# Reading a Carrier Protein Surface, One Mutation at a Time

The target is an acyl carrier protein from Nocardiopsis, a small helical protein; the sequence shown may be one domain of it. Such proteins carry growing acyl chains on a flexible arm attached to a conserved serine. The site studied here is a helical surface around that serine, with hydrophobic side chains set among acidic ones and a lysine toward one end. All the structures and binding outcomes discussed here are computed, and none has been measured.

Target sequence: MSATQDLFFDIFSTVAGVPLEELATDATLDSLDVDSLLLIELTVAVQKRTGVVIEETDMVPEATLGEIVALLDKQLQEA

The binder is a 76-residue helical minibinder, and this is the first baseline.

Starting binder sequence: SRRRRLFREIRDLLLELEDMLSEEEYQEFKKLLRELVKNGKVSERLKRFVAKQPEEVKQKMQRVVYLLRELERANQ

Here is the predicted structure of the unmutated complex.
């Protein structure tokens, strides 16, 4: 488990109200019933904690949590 | 696209509101917004919450509510 995964899963669990142990890297946003408002709340929380701006186009319904973590990890390494 | 612009504007407004509100007020606003999305209509509780805010906060909250409803319509 990467530090970036730990960070994002904590944010996701807090914002969405999903228990941390129920999150998996291969879960899609659609499978977790993530709606547009939840996506916005996630981007706000990520930006506040990391400074990274994730665009709506990076969080399509078929995107997995693992793919979003990889995107975030890449942005944090390049900062 | 219109969806992308709505998304970004709502995001920016929520970032501003988080800095303008106490933690308790911000969490209550987000809860009321989630209820709006779930139920598809602006509740009386949300209307009252917004109405009691100082004018500059009220205007931003009204804008968020408007844009969120537009985003939900665009998602259909």
């Amino acid at each position: 488990m990467s530090a970036t995964q730990d960070l994002f899963f904590d944010i996701f669990s807090t914002v969405a109200g999903v228990p941390l142990e129920e999150l998996a890297t291969d879960a899609t946003l659609d499978s977790l019933d993530v709606d547009s408002l939840l996506l916005i709340e996630l981007t706000v929380a990520v930006q506040k904690r990391t400074g990274v701006v994730i665009e709506e186009t990076d969080m399509v319904p078929e995107a997995t949590l693992g793919e979003i973590v990889a995107l975030l990890d890449k942005q944090l390494q390049e900062a | 696209s219109r969806r992308r612009r709505l998304f970004r504007e709502i995001r920016d407004l929520l970032l501003e509101l988080e800095d303008m509100l106490s933690e308790e007020e911000y969490q209550e606003f987000k809860k009321l917004l989630r209820e709006l999305v779930k139920n598809g209509k602006v509740s009386e509780r949300l209307k009252r919450f917004v109405a009691k805010q100082p004018e500059e906060v009220k205007q931003k909250m009204q804008r968020v509510v408007y844009l969120l409803r537009e985003l939900e319509r665009a998602n259909q």

In the starting model, binder helix 1 runs along the target's Leu39, Ile40, Thr43 and Val44. Phe7, Ile10 and Leu15 supply nonpolar contacts, Arg3 pairs with the target's Glu56, and Asp19 pairs with its Lys48. From helix 2, Lys30 and Arg34 form salt bridges with the target's Glu41, while Val37 meets its Leu37. Helix 4 adds Leu68 against Leu37, and Leu71 and Asn75 at Ser36.

Each variant below is compared with the baseline of the moment. What should we expect of each?

## Asn75→Glu

Problem: Asn75 sits on binder helix 4. What happens when its neutral amide becomes a negatively charged carboxylate?

Solution: Predicted affinity stays about level, so the baseline stands. Asn75 hydrogen bonds to the target's Ser36, and Glu75 does too. The binder's Arg3 also gains a hydrogen bond to Ser36 and a contact with Glu56. The likely reason for the tie is that both side chains are polar enough to serve the serine.

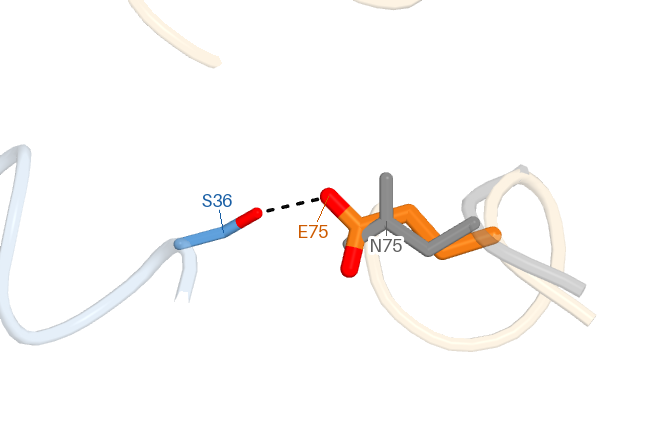
Close-up of Asn75→Glu, with target residue Ser36. These views use one predicted model apiece and draw its polar contacts as dashes; the text counts only contacts that most of the models share.

## Leu14→Ile

Problem: Leu14 is on helix 1. Does it matter if the same number of carbons is arranged in a different shape?

Solution: The calculation sees no real difference, and Leu14 remains. Leucine only grazes the target's Ile40 and Val44, whereas isoleucine settles more firmly on Val44. That gain is small, perhaps because the two side chains are equally greasy and nearly equal in size.

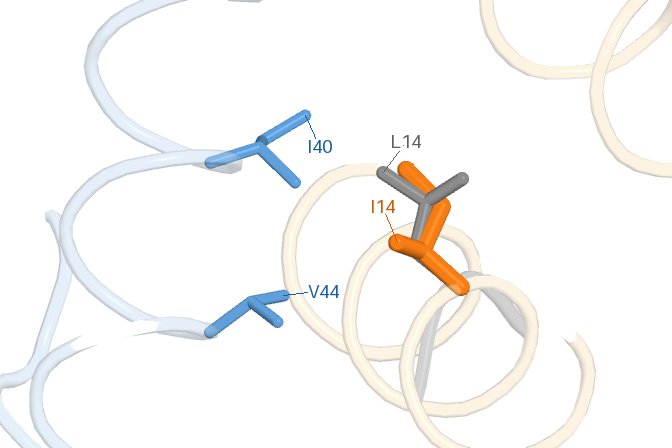
Close-up of Leu14→Ile, with target residues Ile40 and Val44.

## Pro54→Gly

Problem: Pro54 lies in a loop of the binder. What follows when the most rigid residue gives way to the most flexible?

Solution: Binding is predicted to be much the same, and the baseline keeps its proline. Neither residue makes a lasting contact with the target, which probably explains the result. The comparison says little about how either residue affects the binder's own folding.

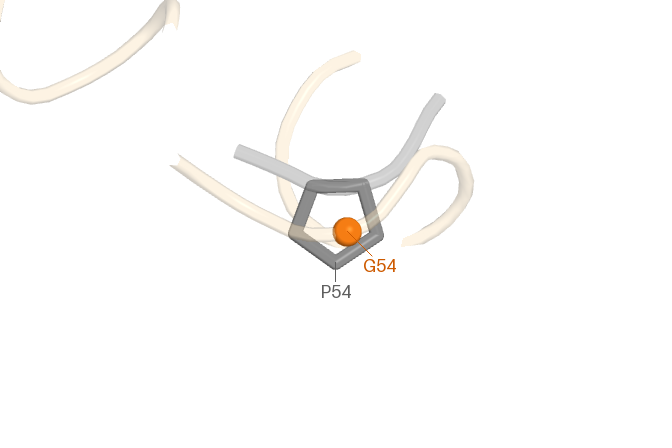
Close-up of Pro54→Gly, with no target residue close enough to be drawn.

## Glu18→Pro

Problem: Glu18 is on helix 1. Can a proline, which lacks the backbone NH that helices use, take its place?

Solution: Predicted affinity barely moves, and the mutation is not carried forward. Glu18 rests on the target's Lys48, while Pro18 scarcely reaches it. Elsewhere, Asp19 loses its salt bridge with Lys48 and Lys30 loses some contact with Glu41, while Leu15 gains contact with Gln47. These losses would suggest a penalty, so the contacts do not fully explain the tie.

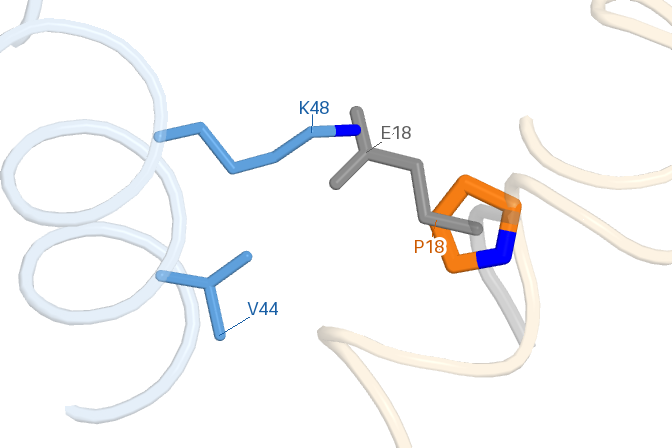
Close-up of Glu18→Pro, with target residues Val44 and Lys48.

## Arg4→Gln

Problem: Arg4 is near the start of helix 1. What changes when a long, positively charged side chain becomes a shorter, neutral one?

Solution: The mutation is favored by the calculation, and Gln4 joins the baseline. Arg4 only brushes the target's Glu56 and Thr57, whereas Gln4 lies firmly against Thr57. Leu15 also picks up contact with Gln47. A plausible reading is that a neutral polar side chain suits the neutral, polar threonine.

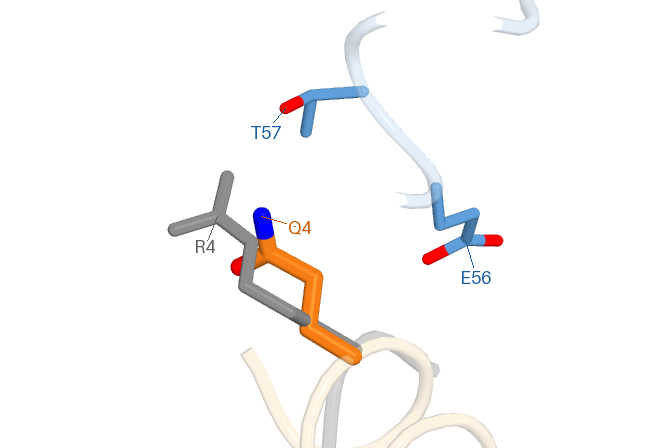
Close-up of Arg4→Gln, with target residues Glu56 and Thr57.

## Glu18→Arg

Problem: Position 18 on helix 1 returns, now on the baseline with Gln4. What does a full reversal of charge do near the target's Lys48?

Solution: The prediction is again a near tie, and Glu18 stays. Before and after, the side chain only skims Val44 and Lys48, while the binder's Arg11 loses its contact with Val44. One might expect two positive charges to repel, but contact this light probably gives charge little leverage.

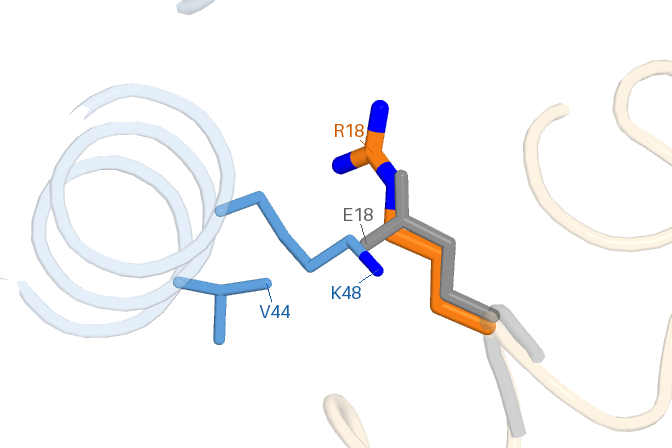
Close-up of Glu18→Arg, with target residues Val44 and Lys48.

## Arg3→Met

Problem: Arg3 is at the beginning of helix 1. Can an uncharged, flexible methionine stand in for it?

Solution: This variant is predicted to impair binding, so Arg3 is retained. In both models the side chain makes only slight contact with the target's Glu56, so the contact list alone does not account for the drop. One possible cause is the loss of a positive charge close to an acidic residue.

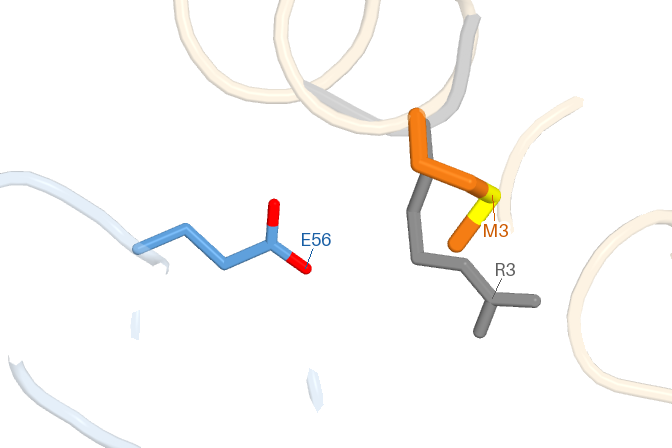
Close-up of Arg3→Met, with target residue Glu56.

## Tyr26→Trp

Problem: Tyr26 is on helix 2. Is a larger aromatic ring system an advantage here?

Solution: Predicted affinity holds steady, and the baseline is unchanged. Both aromatic side chains touch the target's Val44 only lightly. Arg11 loses its contact with Val44, and Lys30 its salt bridge with Glu41, yet the ranking hardly shifts. The extra size probably counts for little because so little of it meets the target.

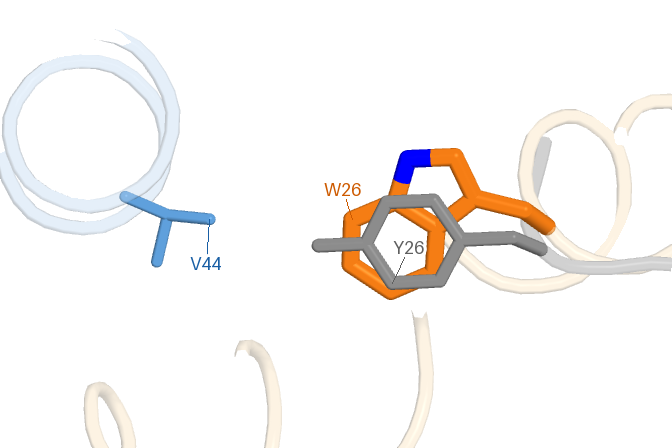
Close-up of Tyr26→Trp, with target residue Val44.

## Arg34→Trp

Problem: Arg34 is on helix 2, near both a hydrophobic and an acidic target residue. What if a bulky aromatic replaces its charge?

Solution: Predicted affinity falls, and Arg34 remains. Arginine lies along the target's Leu37 and forms a salt bridge with Glu41; tryptophan merely grazes Leu37. Lys30 loses its own salt bridge with Glu41 as well, though Leu15 gains contact with Lys48. Tryptophan has no positive charge to offer the glutamate, which is the likeliest reason for the decline.

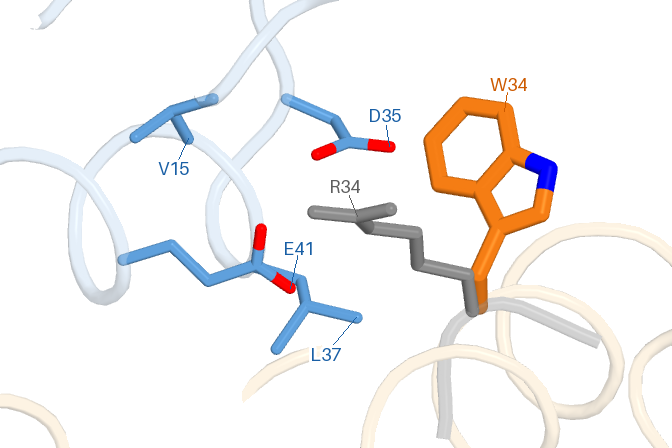
Close-up of Arg34→Trp, with target residues Val15, Asp35, Leu37 and Glu41.

## Gln4→Lys

Problem: Position 4 on helix 1 now holds glutamine. What does a positive charge do there, with acidic target residues close by?

Solution: The mutation is disfavored by the calculation, so Gln4 holds its place. Glutamine's contact with the target's Thr57 disappears, and lysine finds only faint contact with Glu55 and Glu56. Leu15 also gives up Gln47. It seems that a nearby opposite charge does not make up for the lost contact with threonine.

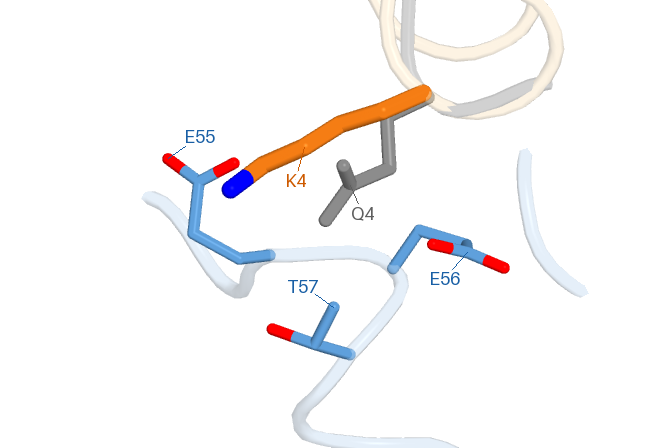
Close-up of Gln4→Lys, with target residues Glu55, Glu56 and Thr57.

## Tyr26→Phe

Problem: Back on helix 2, Tyr26 loses just its hydroxyl group. Does the interface notice?

Solution: It hardly seems to: the predicted ranking is about the same, and tyrosine stays. Tyr26 touches the target's Val44 lightly, and Phe26 makes no lasting contact at all. Since the hydroxyl has no recorded hydrogen bond to the target, its removal plausibly costs little.

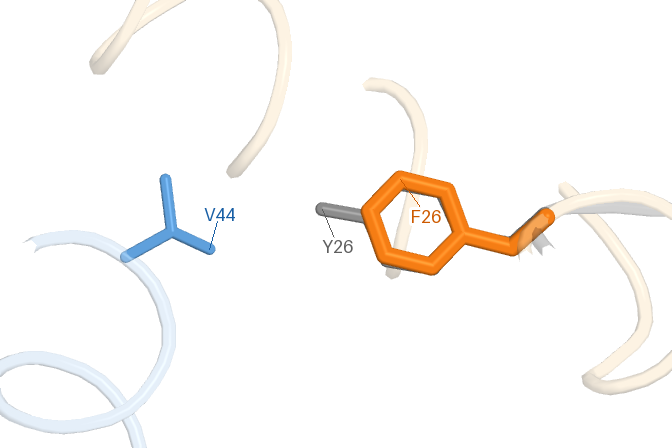
Close-up of Tyr26→Phe, with target residue Val44.

## Leu15→Val

Problem: Leu15 is on helix 1, in the middle of the contact surface. What happens when this nonpolar side chain gets shorter?

Solution: No clear change is predicted, and Leu15 is kept. Leucine covers the target's Val44 and Gln47; valine keeps Val44 but lets go of Gln47, in line with its smaller size. Arg11 gains contact with Val53, which may offset that loss.

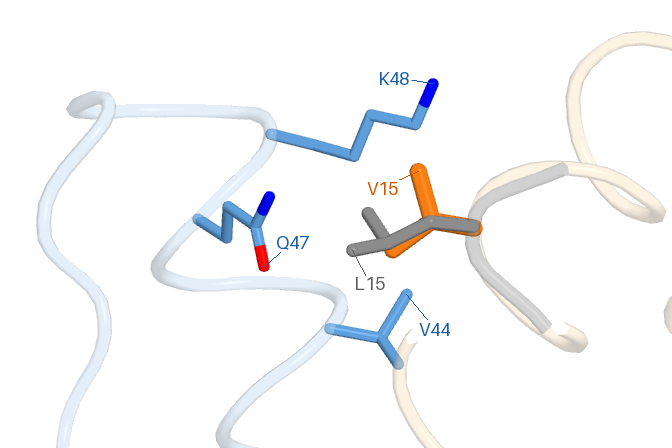
Close-up of Leu15→Val, with target residues Val44, Gln47 and Lys48.

## Leu15→Phe

Problem: At the same position, the side chain now becomes larger and aromatic. Is there room for it, and does it help?

Solution: The variant is predicted to improve binding, and Phe15 enters the baseline beside Gln4. It keeps Leu15's contacts with the target's Val44 and Gln47 and adds Lys48, to which the backbone of residue 15 also hydrogen bonds. Arg11 trades Val44 for Thr43 and Val53 and forms a salt bridge with Glu55. The larger nonpolar surface probably contributes, though the shift of Arg11 may share the credit.

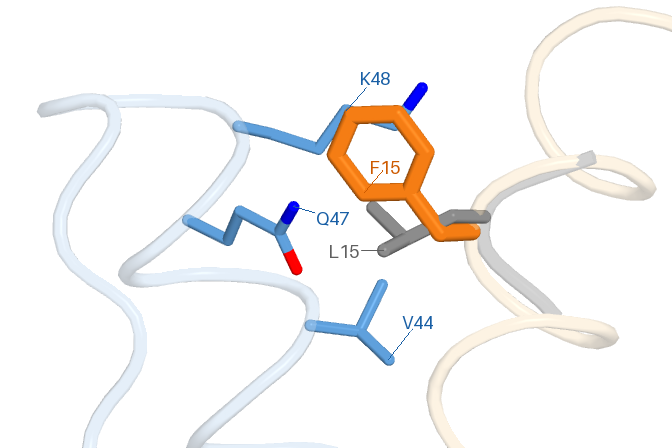
Close-up of Leu15→Phe, with target residues Val44, Gln47 and Lys48.

## Asn75→Glu, on the Phe15 baseline

Problem: The helix 4 mutation seen first is now made alongside Gln4 and Phe15. Does the new setting alter its effect?

Solution: Once more there is little to separate the two in predicted affinity, and Asn75 stays. Either residue hydrogen bonds to the target's Ser36. Arg3 gains a hydrogen bond to Ser36 and Arg34 a salt bridge with Asp35, while Arg11 loses its salt bridge with Glu55. These gains and losses may roughly cancel.

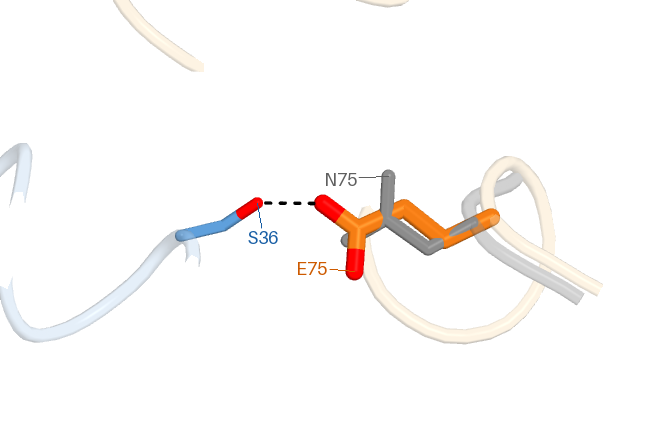
Close-up of Asn75→Glu on the later baseline, with target residue Ser36.

## Gln62→Glu

Problem: Gln62 is on helix 4. What does a new negative charge do at this position?

Solution: The calculation returns another near tie, and Gln62 remains. Neither side chain has a lasting contact with the target, so a small effect on predicted binding is unsurprising.

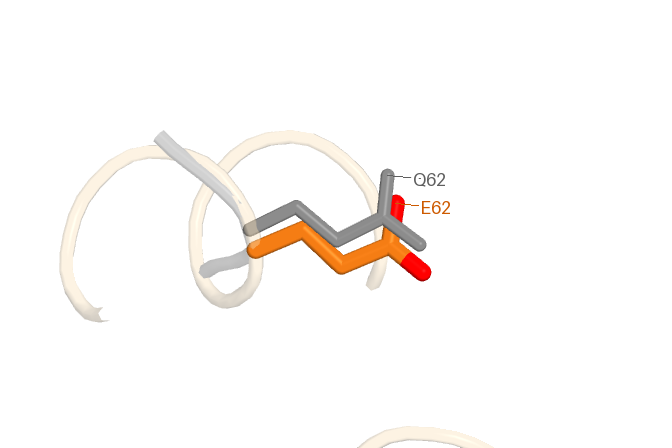
Close-up of Gln62→Glu, with no target residue close enough to be drawn.

## Leu71→Arg

Problem: Leu71 is on helix 4, beside the target's conserved serine. Can a charged side chain replace a nonpolar one?

Solution: Binding is predicted to weaken, and Leu71 is kept. Leucine rests against the target's Ser36; arginine instead forms a salt bridge with Glu56. Glu72 gains a hydrogen bond to Ser36 as Asn75 loses its own. The new ion pair apparently does not repay the loss of leucine's nonpolar contact.

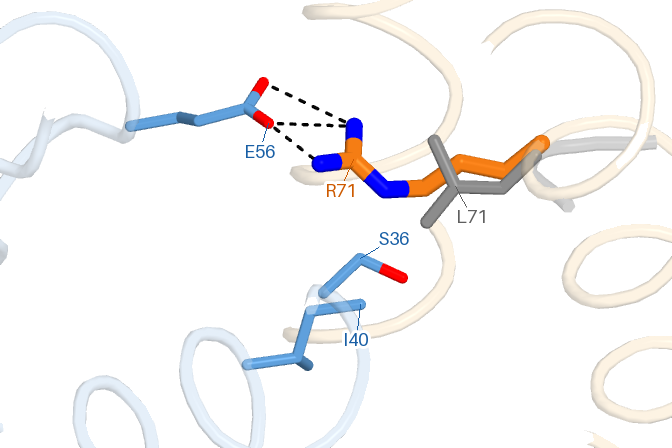
Close-up of Leu71→Arg, with target residues Ser36, Ile40 and Glu56.

## The final design

The overall best carries two mutations, Arg4→Gln and Leu15→Phe. It is predicted to bind better than the starting design, and the model is confident of its interface.

Final binder sequence: SRRQRLFREIRDLLFELEDMLSEEEYQEFKKLLRELVKNGKVSERLKRFVAKQPEEVKQKMQRVVYLLRELERANQ

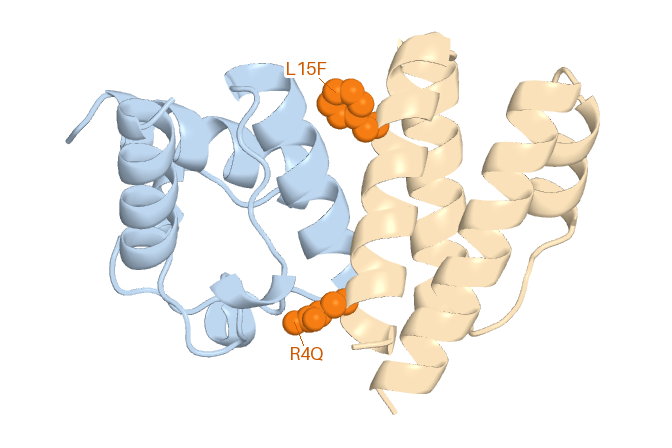
The whole final complex, with the target in pale blue, the binder in pale orange, and the side chains that differ from the start as orange spheres.

## What this target wants from a binder

The predictions favor a nonpolar helix 1 face, with Phe7 and Ile10 over the target's Leu39, Ile40 and Thr43. At position 15, phenylalanine outranks leucine, while valine merely ties with it, so a large aromatic looks best beside Val44, Gln47 and Lys48.

Position 4 favors neutral, polar glutamine against Thr57; both arginine and lysine rank lower. Yet Arg3, one residue earlier, outranks methionine, so positive charge has to be judged position by position.

On helix 2, a positive charge at position 34 suits Glu41, and tryptophan there is best avoided. Lys30 makes a similar salt bridge but is never varied. On helix 4, position 71 favors leucine over arginine, even though arginine finds an acidic partner. Position 75 needs a polar side chain that can reach Ser36, and asparagine and glutamate serve about equally.

Positions 14, 18, 26, 54 and 62 tolerate the changes tried, with little predicted effect. The broader lesson is to fill the nonpolar surface, place positive charge where it meets an acid squarely, and not give up a good contact just to gain a charge.